# A minibinder against a YbaK domain protein, change by change

The target is a YbaK/aminoacyl-tRNA synthetase-associated domain-containing protein from Bacillaceae, or possibly one domain of it.

Target sequence: MNCSNNRKIEQLNFNIEYRTEFIFIVNDETFECILREIANKSVNIVGILLSRSRNHKNFVRLVPGTTESESKRDLKVVKDALESSNVKFKEETIMAILNIPAGIPGVFSKIYGRLWCNVEVKSFYIGEKDSLFFNVSNIKKATEILKKDNLVQCENDCN

Starting minibinder, 64 residues: MPPRRLSLFNIIIRLFAAVRSGRVKNSAEEREALSPSEARRLERRFGSLEGAFRFLRRLVRASS

Co-folded model of the target and the binder:
């Protein structure tokens, strides 16, 4: 029901889901092999963060699925690919904010600005269709903060 | 439409990894790394395959 002349562009009713993040360190060759195996079994990646680590290795955060869903089958494919390559990894539950409308200035800043003084933001990155992925210290608290109507920003000292 | 396809995002990630690893070294190998369907999708998005490959090579350079 549309109750108001006040059409808000703000993201007060974010589409929040919990997703599985795989975290691992691999060299370029093994990383390519893992991605090829996942693709050969038709598993999509909705979010990925890759940064260079030491000794020609990459630190990777990888979120299987699509903006529509995560499936147990897809998670097993990723787990099996990592295990078959003898890669140590972690699985963590993260907060995904999906289907963010394009063209809203500062939406990422507003989300982060609400979170950083209330939970530890361990990682933050953008994925497919501008989805946002947050690995945070307290996923339930982060969700509650973002569901509130008022946008209470953490204090900041940007001069 | 057939069962789940890889999204364009995933095609780009896979090709990025192949270029970065050195398994794919030139335009001929970039073309061989793509199915005909994947190539058409990249071409539609970037205007040409050459444009898509140029974007990818720039991305690999920037991430190195």
């Amino acid at each position: 029901m549309n109750c108001s002349n006040n059409r808000k562009i703000e993201q007060l009713n974010f589409n929040i889901e919990y997703r599985t993040e795989f975290i691992f360190i691999v060299n370029d060759e093994t990383f390519e092999c893992i991605l090829r195996e996942i693709a050969n079994k038709s598993v999509n990646i909705v979010g990925i963060l890759l940064s260079r680590s030491r000794n020609h290795k990459n630190f990777v955060r990888l979120v299987p699925g699509t903006t529509e869903s995560e499936s147990k089958r897809d998670l097993k494919v990723v787990k099996d690919a990592l295990e078959s390559s003898n890669v140590k990894f972690k699985e963590e539950t993260i907060m995904a904010i999906l289907n963010i409308p394009a063209g809203i200035p500062g939406v990422f800043s507003k989300i982060y600005g609400r979170l950083w003084c209330n939970v530890e933001v361990k990682s933050f990155y953008i994925g497919e269709k501008d989805s946002l992925f947050f690995n945070v210290s307290n996923i339930k608290k982060a969700t509650e903060i973002l569901k509130k109507d008022n946008l209470v920003q953490c204090e900041n000292d940007c001069n | 439409m057939p069962p789940r396809r890889l999204s364009l995002f995933n095609i780009i990630i896979r090709l990025f990894a192949a270029v970065r690893s050195g398994r794919v070294k030139n335009s001929a190998e970039e073309r061989e790394a793509l199915s005909p369907s994947e190539a058409r999708r990249l071409e539609r998005r970037f205007g040409s395959l050459e444009g898509a490959f140029r974007f990818l090579r720039r991305l690999v350079r920037a991430s190195s």

The site combines a helical face of the target, running from D28 to A39, with the loop from S42 to I45 and nearby strand residues such as I48, R52 and E128. The binder's first helix lies across this surface, and the loop leading into that helix runs alongside target N44.

All structures and effects on binding here are computed, not measured. Each round changes one binder residue in the parent sequence, the best design up to that point.

## Round 1: R4->S

Computed for R4->S: weaker binding to the target. In the binder's opening loop, R4 forms a salt bridge with target D74, whereas serine only grazes target S42. Binder F9 picks up contact with target I48, but this apparently does not make up for the lost charge pair. The parent keeps R4.

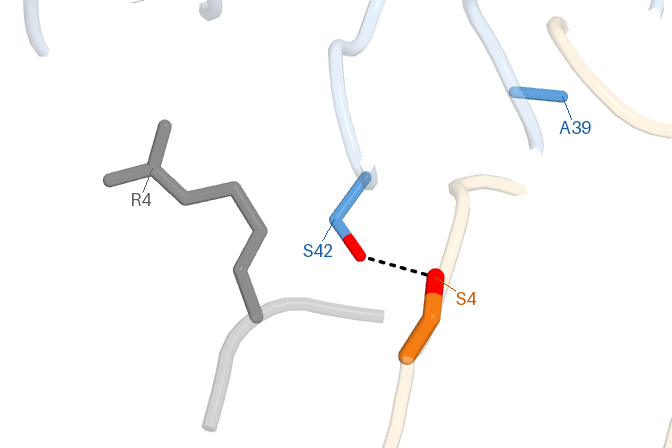
R4->S near target A39 and S42, with the old binder laid onto the new pose; in the close-ups the old side chain is gray, the new one orange and target residues blue. Throughout, dashed lines are the polar contacts of just the one model drawn; the text follows the consensus of the predictions, so the two can differ.

## Round 2: F9->H

I'd call F9->H a predicted loser for binding the target. F9, in the first helix, rests against target I45 and E128. Histidine still meets E128, but trades the packing against I45 for a hydrogen bond to its backbone. A larger, nonpolar ring probably suits this spot better, and F9 stays.

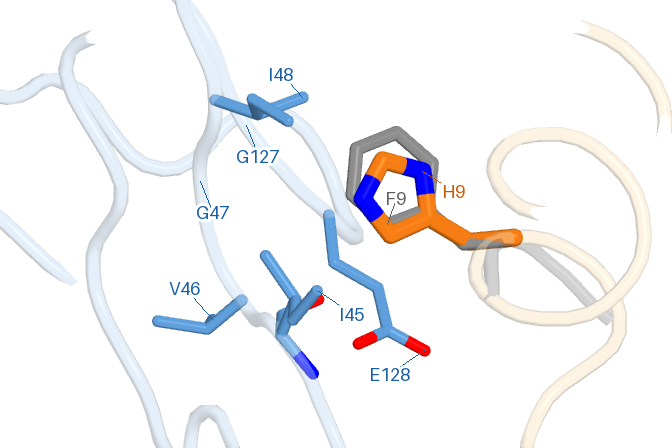
F9->H beside target I45, V46, G127 and E128.

## Round 3: R4->L

With R4->L, the binder is expected to hold the target less strongly. Leucine makes only glancing contact with target S42, N44 and T66, and the salt bridge to D74 is gone. Since both a polar and a greasy replacement fall short, arginine's charge and reach are the likely assets. R4 remains.

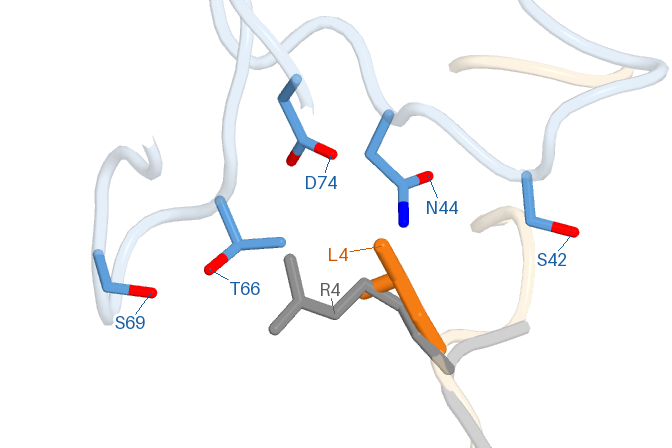
R4->L among target S42, N44, T66 and D74.

## Round 4: L6->N

Against the target, L6->N makes for a far worse binder in the model. L6 sits in the opening loop and nestles against target A39, S42 and N44. The variant cannot be placed reliably, so its contacts are unknown. Plausibly leucine anchors the loop in a way that a polar amide cannot. The change is dropped.

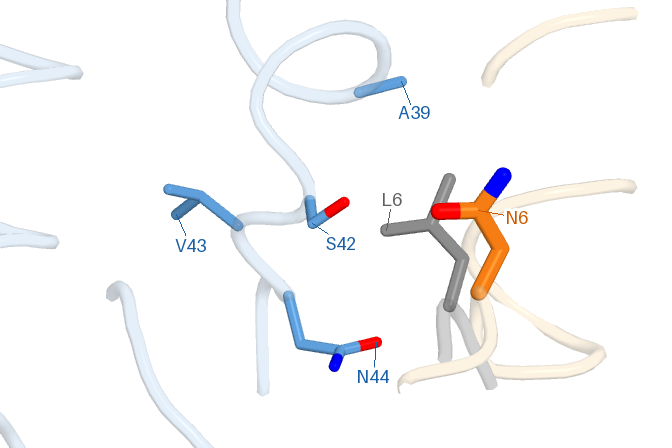
L6->N near target A39, S42 and N44, with the variant laid onto the earlier design's pose.

## Round 5: A17->Q

The computed result for A17->Q is weaker binding. A17, in the first helix, lies against target F31 and E32. Glutamine keeps those contacts, reaches L35 and hydrogen-bonds to the side chain and backbone of D28. Nearby contacts shift too, with binder R20 no longer packing against D28. The added contacts do not explain the decline, though a longer side chain may crowd the helices. A17 stays.

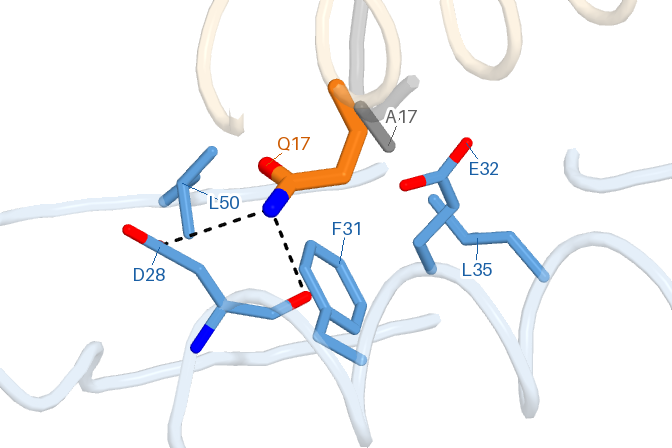
A17->Q facing target D28, F31, E32 and L35.

## Round 6: N10->V

I'd call N10->V a loss for predicted binding. From the first helix, N10 hydrogen-bonds to target N44 and the backbone of I45, and packs against both. Valine keeps the packing, but its side chain cannot form hydrogen bonds. This suggests the target's loop needs a polar partner here, and the parent is unchanged.

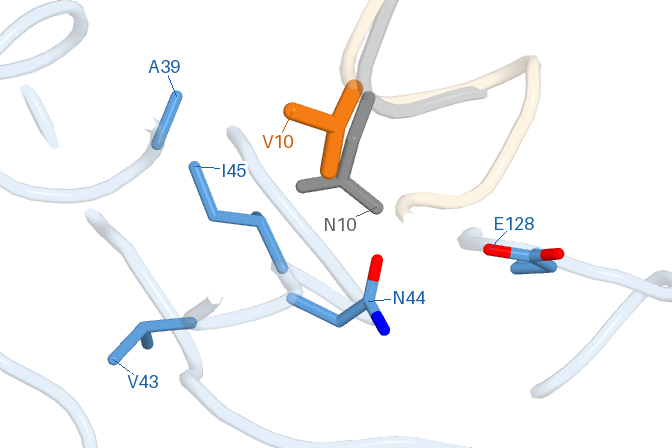
N10->V next to target N44 and I45.

## Round 7: R20->H

If R20->H is made, the binder is predicted to bind less strongly. R20, late in the first helix, forms a salt bridge with target D28 and a hydrogen bond with N58, despite lying near the positive R52. Histidine touches D28 and hydrogen-bonds to R52, but gives up the salt bridge and the N58 bond. Those seem to matter more than relieving the repulsion, so R20 is retained.

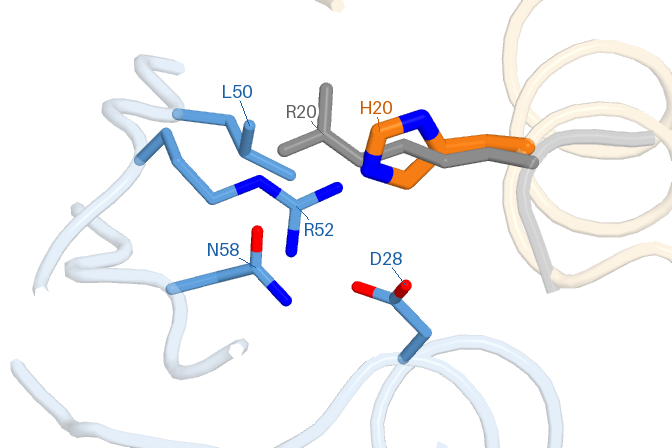
R20->H among target D28, L50, R52 and N58.

## Round 8: S7->Q

S7->Q makes for a worse binder by prediction. S7, just before the first helix, hydrogen-bonds to target N44 through its backbone and also bonds to E128. The glutamine variant has no trustworthy pose. Its longer side chain may fit poorly where the chains run this close, and the change is set aside.

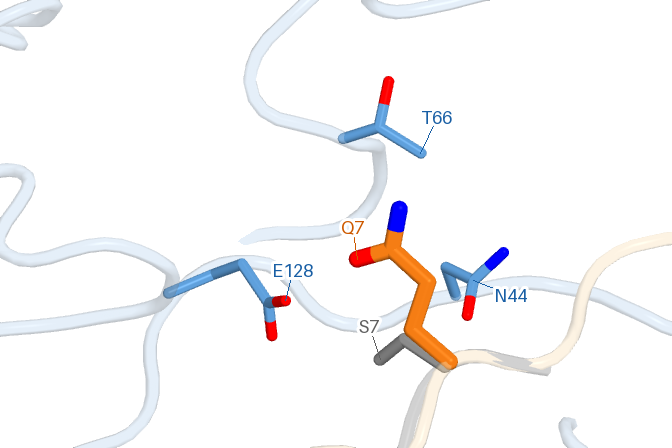
S7->Q near target N44, T66 and E128.

## Round 9: S7->D

Computed for S7->D: a weaker hold on the target. Again the model cannot settle on a placement. Aspartate would replace a hydroxyl that bonds to target E128 with a negative charge that could repel it. Together with glutamine, this hints that polarity alone is not enough here. S7 stays.

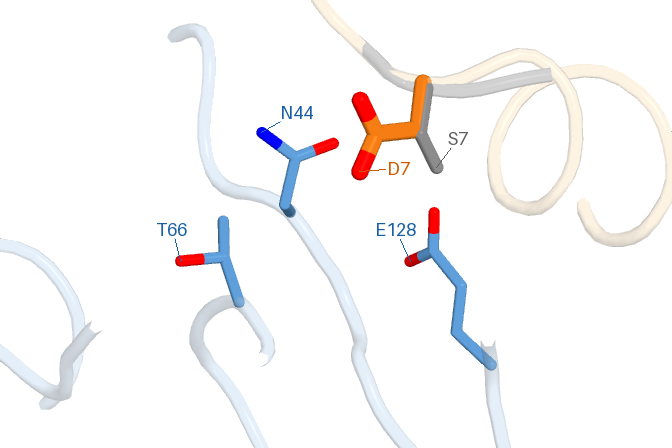
S7->D near target N44, T66 and E128.

## Round 10: A17->L

I'd call A17->L a heavy loser for modelled binding. Alanine's methyl group fits against target F31 and E32, while the leucine variant yields no dependable pose. Both larger residues tried here fare worse, one polar and one nonpolar, which points to limited room between the helices. The parent keeps A17.

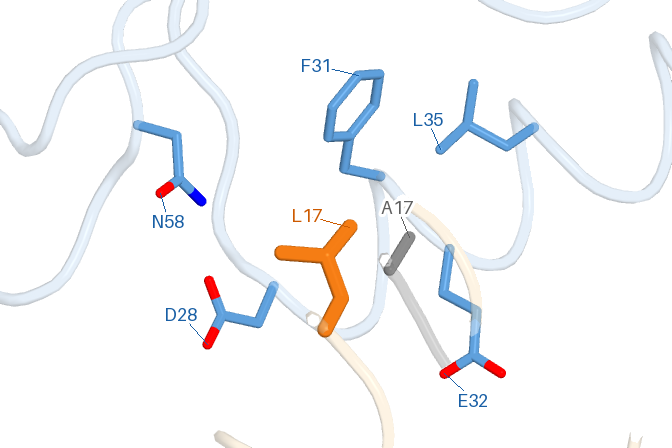
A17->L facing target D28, F31, E32 and L35.

## Round 11: I13->P

With I13->P, the binder is expected to bind far less strongly. I13, in the middle of the first helix, contacts the hydrophobic target residues L35 and I48. The variant's position on the target is uncertain. Proline lacks the backbone NH that a helix relies on, so it may distort the helix as well as remove that packing. It is discarded.

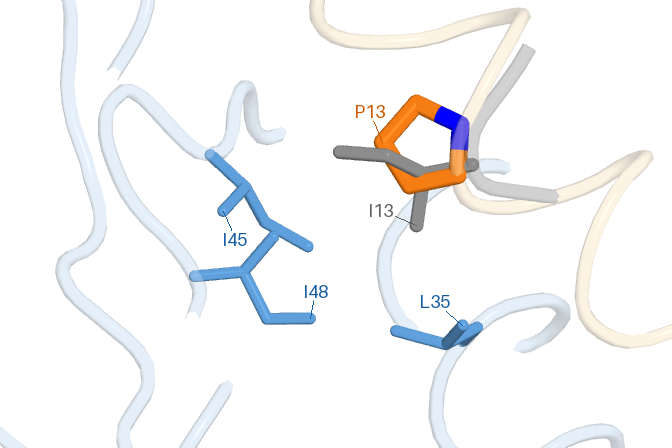
I13->P near target L35, I45 and I48, with the variant laid onto the earlier design's pose.

## Round 12: R14->L

Against the target, R14->L makes for a better binder in the model. R14, in the first helix, only brushes target A39. Leucine settles against L35, R36 and A39, although binder I13 loses contact with L35. A nonpolar side chain likely suits this patch, including the aliphatic stem of R36, better than another positive charge. L14 enters the parent sequence.

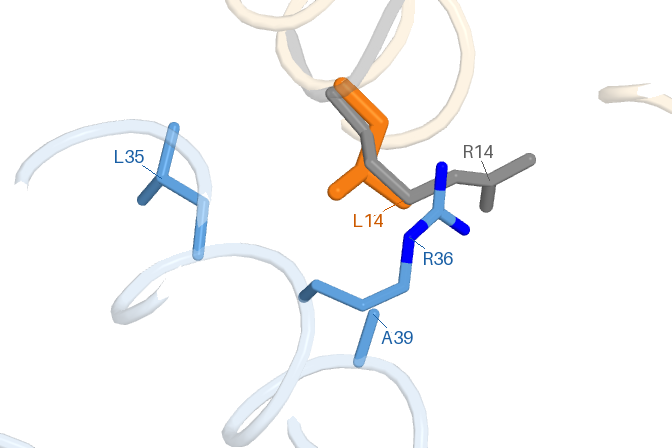
R14->L beside target L35, R36 and A39.

## Round 13: S7->I

The computation gives weaker binding for S7->I. Isoleucine preserves the backbone hydrogen bond to target N44 and packs against N44 and E128. However, serine's bond to E128 disappears, and binder L6 loses its contact with N44. Extra bulk without a hydroxyl appears to be a poor trade in this loop, so S7 remains.

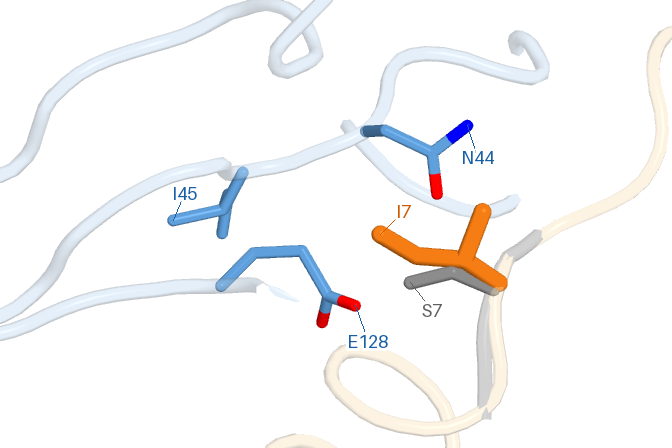
S7->I beside target N44, I45 and E128.

## Round 14: L14->A

I'd call L14->A a predicted loser. Leucine covers target L35, R36 and A39, whereas alanine makes no lasting contact with the target. Binder R23 gains contact with R36 without rescuing the design. This suggests that leucine contributes through its own packing, beyond simply removing arginine's charge. L14 is kept.

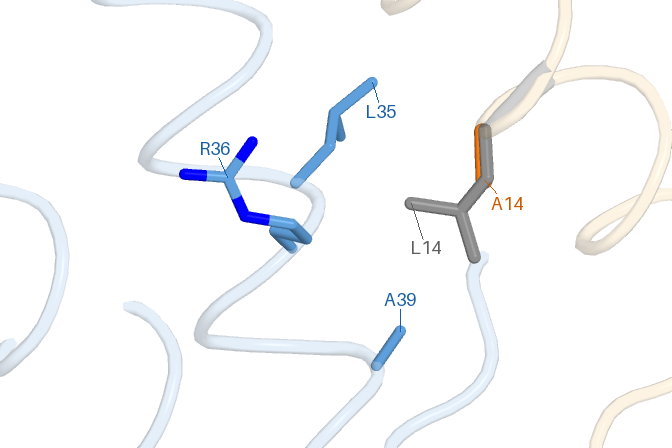
L14->A opposite target L35, R36 and A39.

## Round 15: A33->Y

Changed by A33->Y, the binder is predicted to bind more strongly. A33, in the second helix, has no consistent contact with the target. Tyrosine is long enough to hydrogen-bond to target E32, while binder A18 loses its contact with that residue. Bringing the second helix into the interface probably accounts for the gain. Y33 joins L14 in the parent sequence.

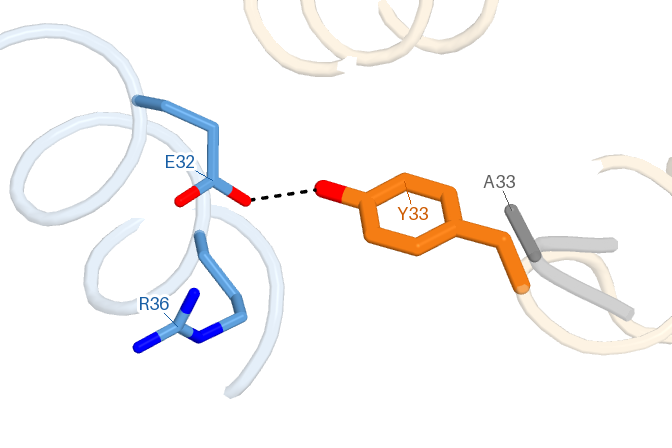
A33->Y near target E32 and R36.

## Round 16: R23->Y

R23->Y leaves predicted binding about the same. In the loop after the first helix, R23 lies against target E32 and forms a salt bridge with it. Tyrosine only skims E32 and R36, while binder S21 gains contact with E29. The salt bridge seems dispensable in this setting, or its loss is offset. With no clear gain, R23 stays.

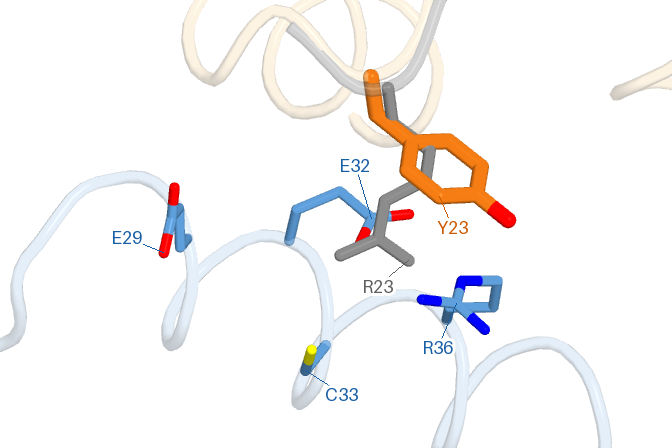
R23->Y near target E29, E32 and R36.

## Round 17: N10->S

Computed for N10->S: tighter binding to the target. Like asparagine, and unlike valine, serine hydrogen-bonds to target N44 and the backbone of I45, though it no longer packs against I45.

The surrounding binder residues adjust. S7 switches a hydrogen bond from target E128 to N44, I13 meets I45, and E38 in the third helix forms a salt bridge with R36, while R20 loses its packing against D28. A smaller polar residue may let the binder seat better while preserving the hydrogen bonds. S10 is carried forward with L14 and Y33.

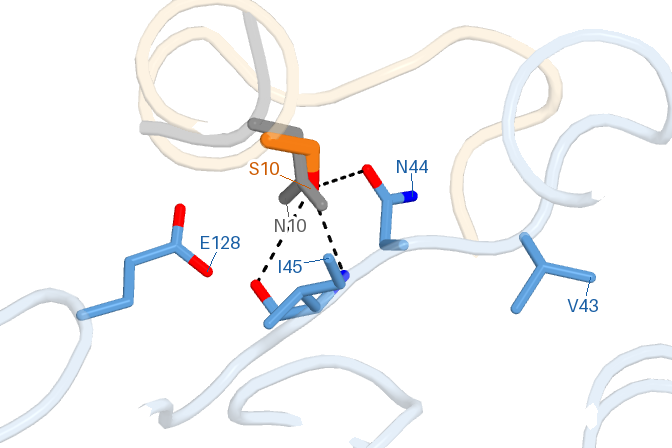
N10->S next to target V43, N44 and I45.

## Round 18: S7->T

I'd call S7->T neutral for predicted binding. In the current parent, S7 bonds to target N44 through both backbone and side chain. Threonine does the same and adds packing against N44 and E128, with no clear benefit. It is the only tolerated replacement tried here, which suggests a preference for a small hydroxyl residue, although the others were tested in earlier parents. S7 is retained.

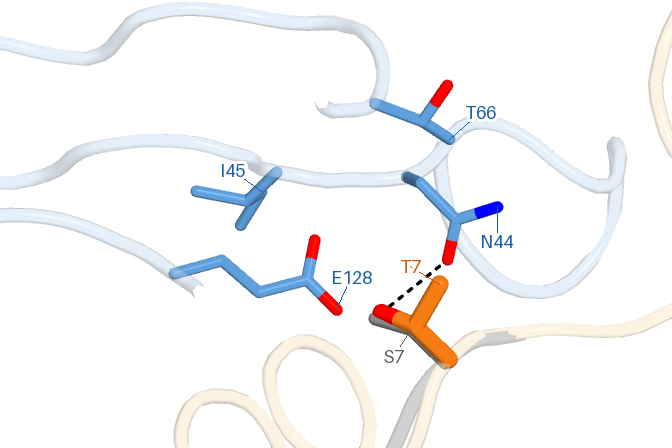
S7->T beside target N44, I45 and E128.

## Round 19: R20->E

Against the target, R20->E is expected to make a worse binder. Reversing the charge creates a salt bridge with target R52, but turns the attraction to D28 into repulsion and loses the hydrogen bond to N58. As with histidine, pairing with R52 does not seem to repay the loss of D28 and N58 as polar partners. R20 stays.

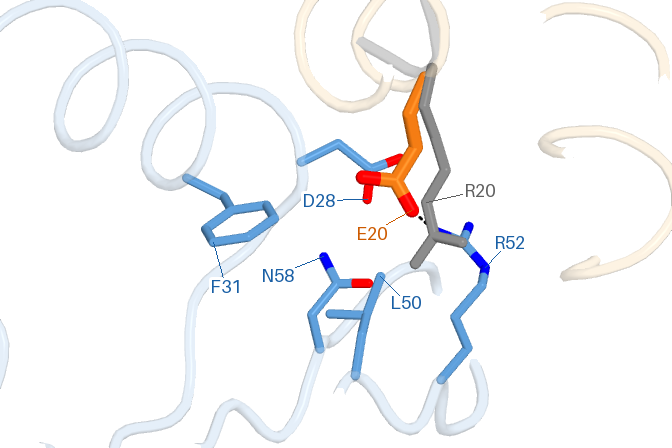
R20->E among target D28, R52 and N58.

## The resulting design

The best design overall carries R14->L, A33->Y and N10->S. Its modelled interface is confident, and it is predicted to bind far better than the starting sequence.

Final sequence: MPPRRLSLFSIIILLFAAVRSGRVKNSAEEREYLSPSEARRLERRFGSLEGAFRFLRRLVRASS

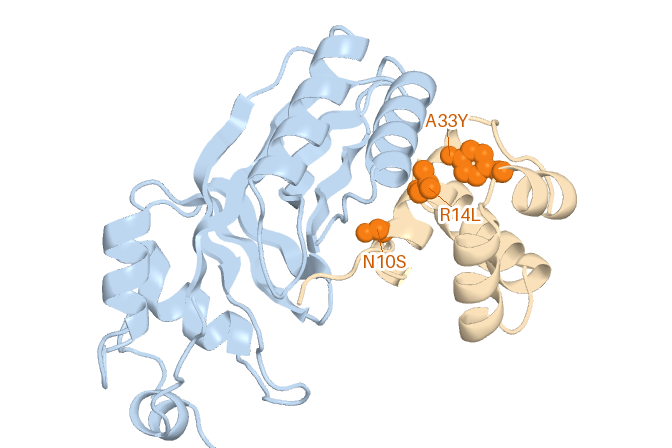
The whole final complex, with the target pale blue, the binder pale orange and the side chains that differ from the start as orange spheres.

## What this target wants from a binder

Along the target's N44 and I45 loop, the predictions favor backbone hydrogen bonds from binder positions 5 and 7, serine or threonine at 7, and a small polar residue at 10, where serine does best of those tried. Nonpolar side chains flank them: L6 against target A39, S42 and N44, F9 against I45, V46, G127 and E128, and I13 against I45 and I48. Binder F16 also covers target L50, though it is untested.

On the target's helix, they favor leucine at binder position 14 against L35 and R36, and a residue as small as alanine at 17 against F31 and E32. Tyrosine at 33 engages target E32 and R36, and the untested binder E38 pairs with R36. Arginine is preferred at 20, for target D28 and N58. It is also preferred at 4, although its salt bridge to D74 is absent from the final model. Position 23 accepts arginine or tyrosine.

The predictions argue against polar replacements at 6 and 9, longer or acidic side chains at 7, loss of hydrogen bonding at 10, proline at 13, a side chain too short to pack at 14, bulk at 17 and charge reversal at 20.